Researcher: The target is ATP synthase subunit s, mitochondrial: MMLFGKISQQLCGLKKLPWSRDSRYFWGWLNAVFNKVDHDRIRDVGPDRAASEWLLRCGAMVRYHGQQRWQKDYNHLPTGPLDKYKIQAIDATDSCIMSIGFDHMEGLQYVEKIRLCKCHYIEDGCLERLSQLENLQKSMLEMEIISCGNVTDKGIIALHHFRNLKYLFLSDLPGVKEKEKIVQAFKTSLPSLELKLDLK

The starting nanobody, with both chains numbered sequentially, is: QVQLQESGGGLVQPGGSLRLSCAASGSSVSDYVIGWYRQAPGKQRELVAAILTSGIPLYADSVKGRFTISRDNAKNTVYLQMNSLKPEDTAVYYCTAADEDTLALYWGQGTQVTVSS

Modeller: All structures and binding effects here are model predictions, and none is an experimental finding.

Researcher: Assess whether Thr96His, at the base of the binder's CDR3, damages binding. What does the threonine touch?

Modeller: The starting design has no reliable pose, so its contacts are unknown. Predicted binding is about the same with histidine. The mutant cannot be placed confidently either, and the starting design remains the current lead.

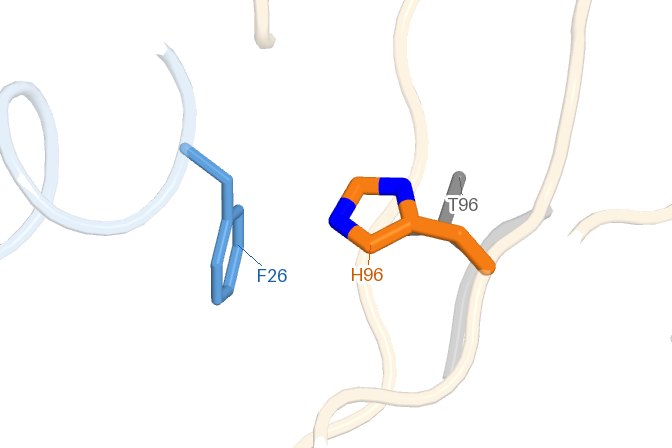
Thr96His near target Phe26, with the old side chain in gray, the new one in orange and target residues in blue. In every panel, a dashed line is a polar contact in that particular model; some don't hold up in repeat predictions, and the text doesn't count them.

Researcher: Does Glu100Val, at another CDR3 position without known contacts, weaken or strengthen the association?

Modeller: It is predicted to strengthen it, and this mutant becomes the current lead. A defined pose emerges, with Val100 against target Lys6 and Ile7 and its backbone hydrogen-bonded to target Gln10. A compact side chain may fit beside this helix more easily than the longer glutamate.

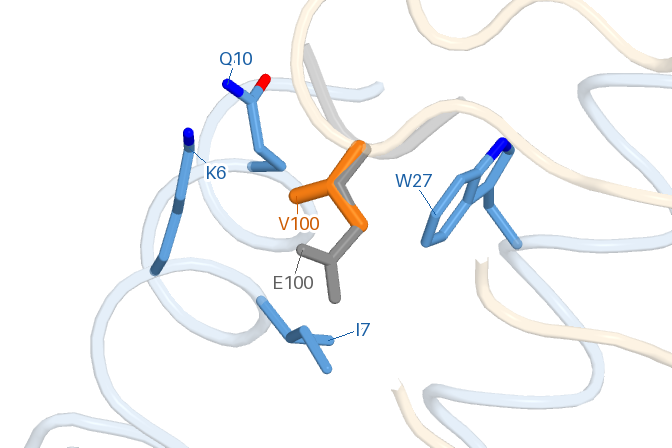
Glu100Val with target Lys6, Ile7, Gln10 and Trp27.

Researcher: Is Val100Tyr, replacing that valine beside target Lys6 and Ile7, predicted to be the better binder?

Modeller: No, it is predicted to be worse, and the pose becomes uncertain again. The large ring probably lacks room where the backbone approaches target Gln10. Valine stays.

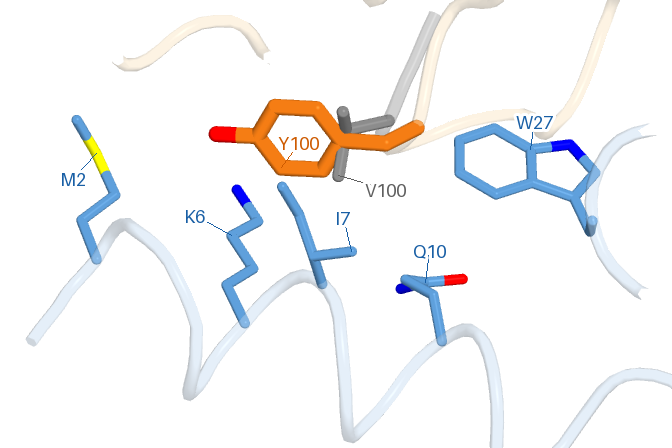
Val100Tyr with target Met2, Lys6, Ile7, Gln10 and Trp27.

Researcher: Leu105 in CDR3 rests against target Asp22, Ser23 and Phe26. Estimate whether Leu105Ser improves, impairs or maintains binding.

Modeller: It likely impairs it severely, and the model no longer settles on a pose. Serine is small and polar, so it would leave uncovered much of the target Phe26 surface that leucine shields from water.

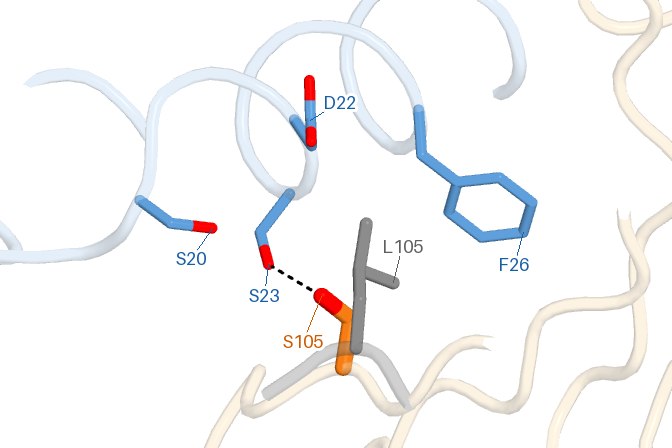
Leu105Ser with target Ser20, Asp22, Ser23 and Phe26.

Researcher: I'm curious whether Leu105Tyr, at that same contact, holds the target more firmly than the current lead does.

Modeller: No, less firmly in the prediction, though the loss is smaller than with serine. Again there is no dependable pose. Tyrosine restores nonpolar surface, but its long, flat ring may fit poorly in a space suited to a branched aliphatic side chain. Leucine stays.

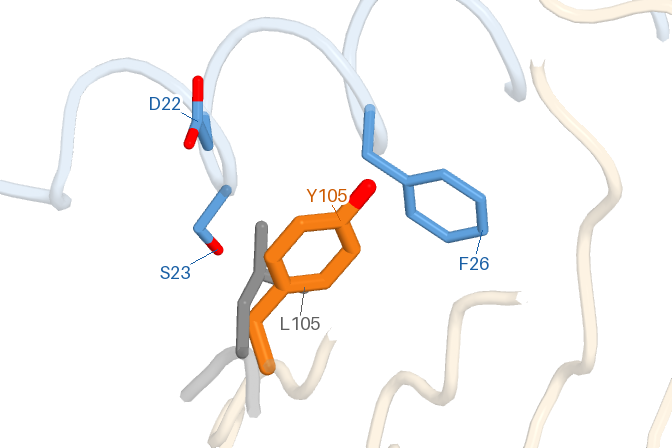
Leu105Tyr with target Asp22, Ser23 and Phe26.

Researcher: Leu58 in CDR2 touches target Leu30, Val33 and Phe34. Label Leu58Phe as a gain, a loss or neutral.

Modeller: A large predicted gain, and it joins Val100 in the current lead. Phe58 keeps target Val33 and Phe34, gives up Leu30 and reaches Phe4 and Arg57. The broader ring probably covers this hydrophobic patch more fully, with aromatic neighbours and the flat end of an arginine as suitable partners.

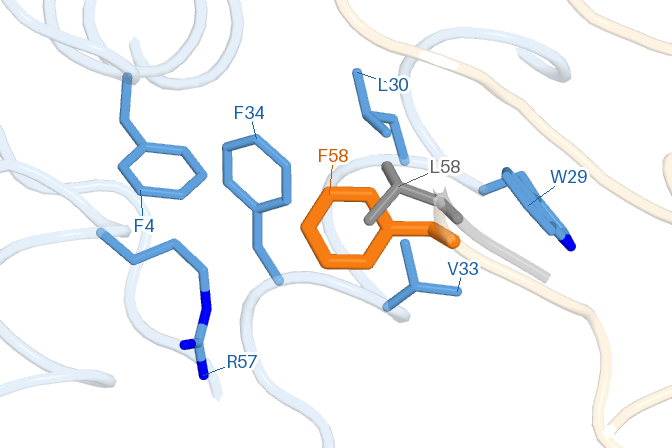
Leu58Phe with target Phe4, Trp29, Leu30, Val33, Phe34 and Arg57.

Researcher: Ala50 in CDR2 lies against target Trp29. Assess whether Ala50Phe damages binding.

Modeller: It does, heavily, according to the model, which loses any clear pose. If a methyl group already reaches the tryptophan, there is probably little space for a ring, and adding one could force the two surfaces apart.

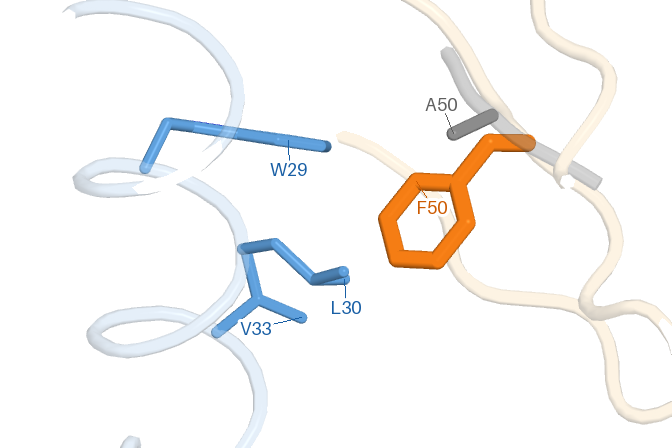
Ala50Phe with target Trp29, Leu30 and Val33.

Researcher: Leu52, also in CDR2, sits among target Phe4, Ile7, Leu30 and Phe34. Does Leu52Val weaken or strengthen the association?

Modeller: It weakens it greatly in the prediction. The binder shifts, Val52 meets target Phe26 instead, and binder Ile56 loses target Leu3. Leucine bridges two target helices, and the shorter valine probably cannot reach far enough to anchor that arrangement.

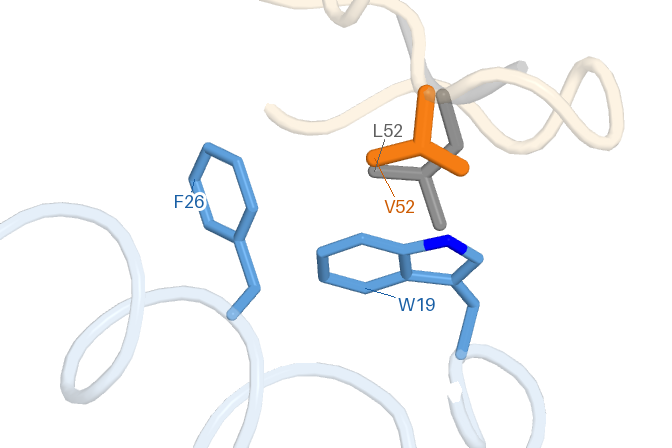
Leu52Val with target Trp19 and Phe26, the previous binder overlaid on the mutant's pose.

Researcher: Ile56 in CDR2 contacts target Leu3 and Phe4. Is Ile56Glu predicted to be the better binder?

Modeller: No, it is predicted to be much worse. Glu56 retains only target Phe4. The likely cost is holding a carboxylate against a hydrophobic surface, where it gives up water without gaining a charged partner.

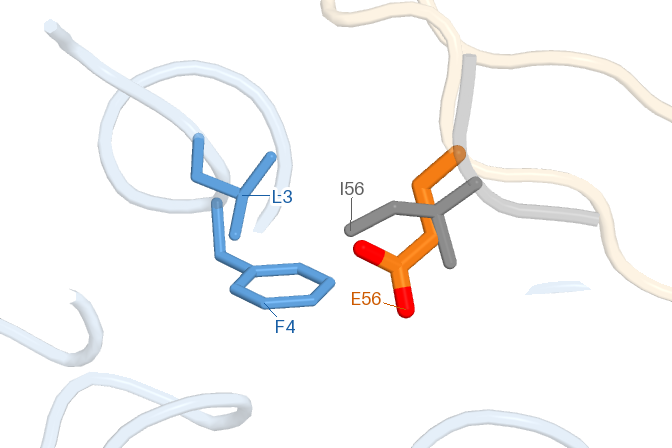
Ile56Glu with target Leu3 and Phe4.

Researcher: Ser54 in CDR2 only grazes target Leu3. Estimate whether Ser54Arg improves, impairs or maintains binding.

Modeller: It likely impairs it badly. Arg54 does lie against target Leu3, so the contacts alone don't explain the loss. Its positive charge may be unwelcome beside this nonpolar stretch. Serine stays.

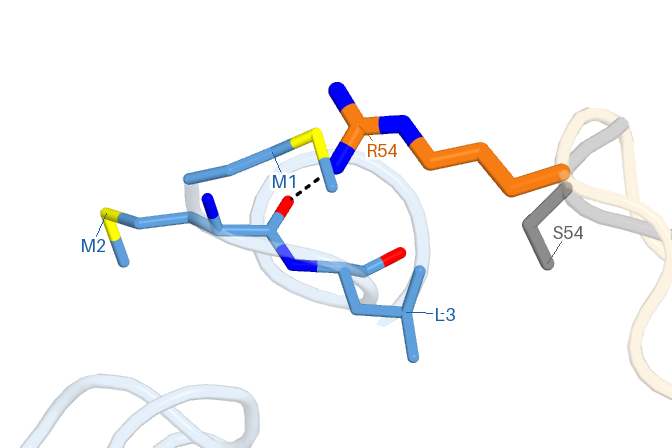
Ser54Arg with target Met1, Met2 and Leu3.

Researcher: Would Ser54Phe, replacing the same light contact with target Leu3, leave the target more firmly bound?

Modeller: Yes, more firmly as modelled, and Phe54 enters the current lead alongside Phe58 and Val100. It packs against target Leu3 and Phe4. Binder Ile56 lets go of Leu3, while binder Asp61 gains a contact with target Lys36. Taken with the arginine result, this suggests that added bulk helps here when it is nonpolar.

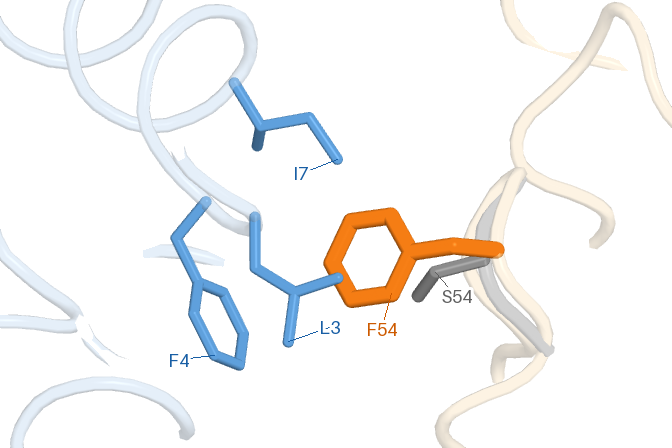
Ser54Phe with target Leu3, Phe4 and Ile7.

Researcher: Leu103 in CDR3 touches target Gln10, Trp19 and Trp27, and its backbone hydrogen-bonds to Ser23 and Trp27. Is Leu103Gly a gain, a loss or neutral?

Modeller: Neutral in the prediction, so the current lead is unchanged. Gly103 keeps both backbone hydrogen bonds but none of the side-chain packing. Elsewhere, binder Asp61 loses target Lys36, and binder Lys64 loses its salt bridge to target Asp38. The backbone may be what matters most at position 103, and those framework contacts seem dispensable.

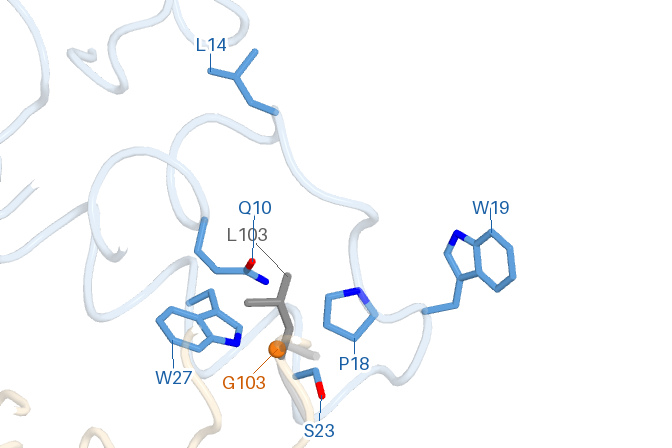
Leu103Gly with target Gln10, Leu14, Pro18, Trp19, Ser23 and Trp27.

Researcher: Asp99 in CDR3 only brushes target Trp27. Assess whether Asp99Ile damages binding.

Modeller: It does; predicted binding suffers. Ile99 is just as marginal a contact, and binder Val100 even gains packing against target Trp27, so the contacts offer no explanation. Aspartate may help shape the loop or suit an exposed position better, and it stays.

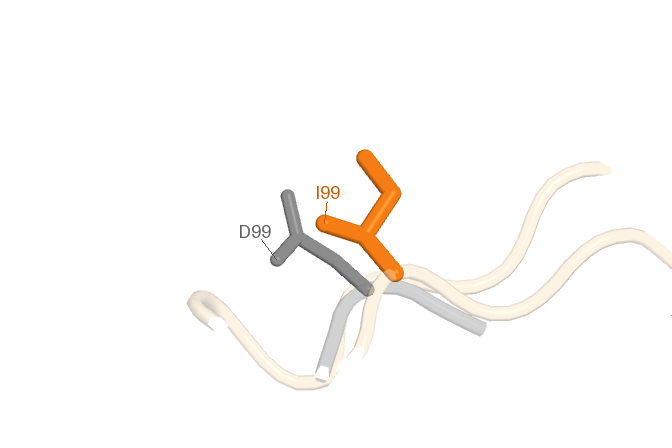
Asp99Ile, with no target residue close enough to be drawn.

Researcher: Back at binder Leu105, against target Asp22, Ser23 and Phe26, does Leu105Ile weaken or strengthen the association?

Modeller: It is predicted to do neither, and leucine is retained. Ile105 loses target Asp22 but keeps Ser23 and Phe26. Alongside serine and tyrosine, this points to a preference for a medium-sized aliphatic side chain, with some freedom in where it branches.

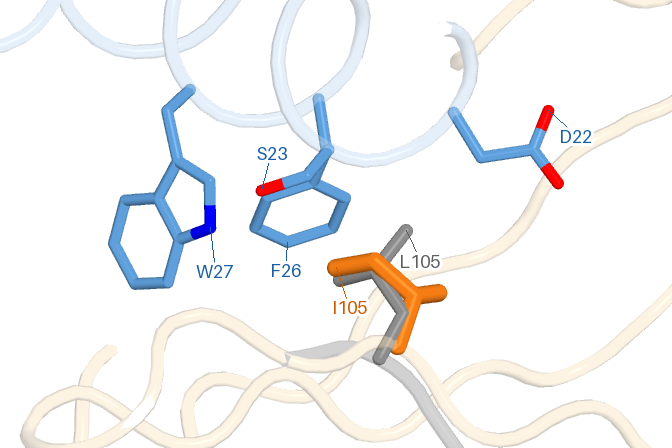
Leu105Ile with target Asp22, Ser23, Phe26 and Trp27.

Researcher: Binder Val100 touches target Lys6 and Ile7 and has a backbone hydrogen bond to Gln10. Is Val100Asp predicted to be the better binder?

Modeller: No, it is predicted to be comparable, so valine stays. Asp100 keeps the backbone bond, trades target Ile7 for Trp27 and forms a salt bridge with Lys6. Because valine and aspartate both fare better than glutamate or tyrosine did in earlier designs, shortness seems to matter more here than polarity.

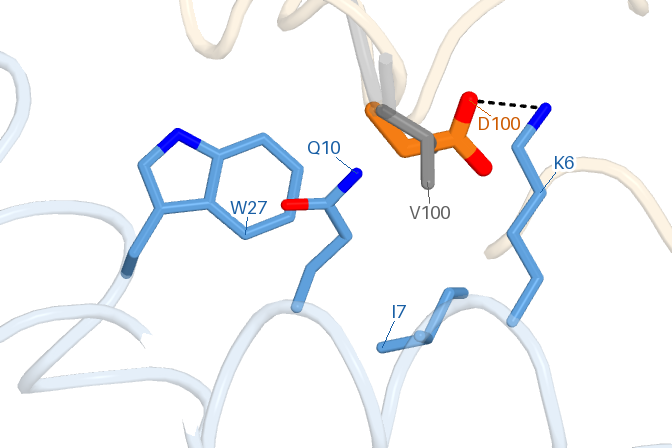
Val100Asp with target Lys6, Ile7, Gln10 and Trp27.

Researcher: The binder's own Val33, in CDR1, rests on target Phe26. Estimate whether Val33Tyr improves, impairs or maintains binding.

Modeller: It likely impairs it sharply, leaving no trustworthy pose. Binder Tyr37, Leu47, Ala98 and Leu105 already surround target Phe26, so another ring probably overcrowds the site.

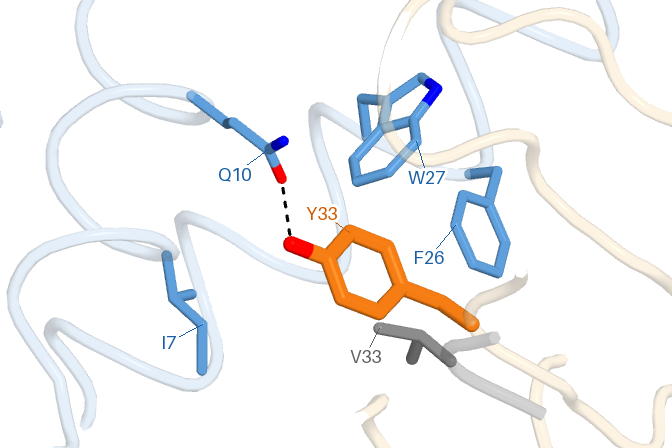
Binder Val33Tyr with target Ile7, Gln10, Phe26 and Trp27.

Researcher: Asp101 in CDR3 forms a salt bridge with target Lys6. Does Asp101Asn leave the target more firmly bound than the current lead does?

Modeller: No, about as firmly in the model, and aspartate is kept. Asn101 hydrogen-bonds to target Lys6, while binder Asp61 loses its contact with target Lys36. A neutral hydrogen bond appears to suffice, perhaps because water weakens the benefit of a surface charge pair.

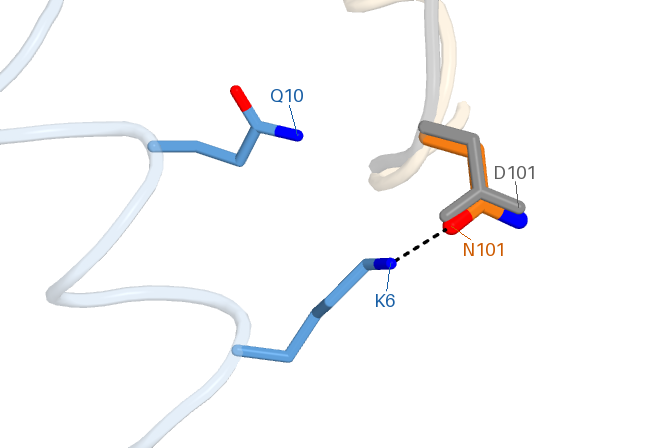
Asp101Asn with target Lys6 and Gln10.

Researcher: Which design comes out best, and what does this target want from a binder?

Modeller: The best is Ser54Phe + Leu58Phe + Glu100Val. It is predicted to bind far better than the starting design, with moderate confidence in the interface. Its sequence is: QVQLQESGGGLVQPGGSLRLSCAASGSSVSDYVIGWYRQAPGKQRELVAAILTFGIPFYADSVKGRFTISRDNAKNTVYLQMNSLKPEDTAVYYCTAADVDTLALYWGQGTQVTVSS

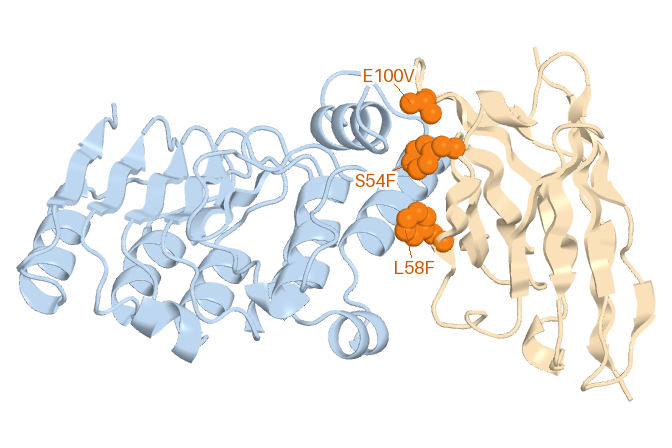
The whole final complex, with the target in pale blue, the binder in pale orange and side chains that differ from the start as orange spheres.

Modeller: The predictions favor hydrophobic coverage of two neighbouring areas. CDR2 covers the first, with Leu52 reaching target Phe4, Ile7, Leu30 and Phe34, Phe54 and Ile56 lying over the target's Leu3–Phe4 stretch, and Phe58 meeting target Val33, Phe34 and Arg57. The second centres on target Phe26 and Trp29, where the model prefers a small residue at binder position 50, a compact one at 33, and leucine or isoleucine at 105.

In CDR3, the predictions favor valine or aspartate at 100, aspartate over isoleucine at 99, and a hydrogen-bonding partner for target Lys6 at 101. The backbone bonds from positions 100 and 103 look worth preserving, while the side chain at 103 appears optional. The replacements to avoid, on these predictions, are large rings at 33, 50, 100 or 105, shorter side chains at 52 or 105, and charged residues such as arginine at 54 or glutamate at 56.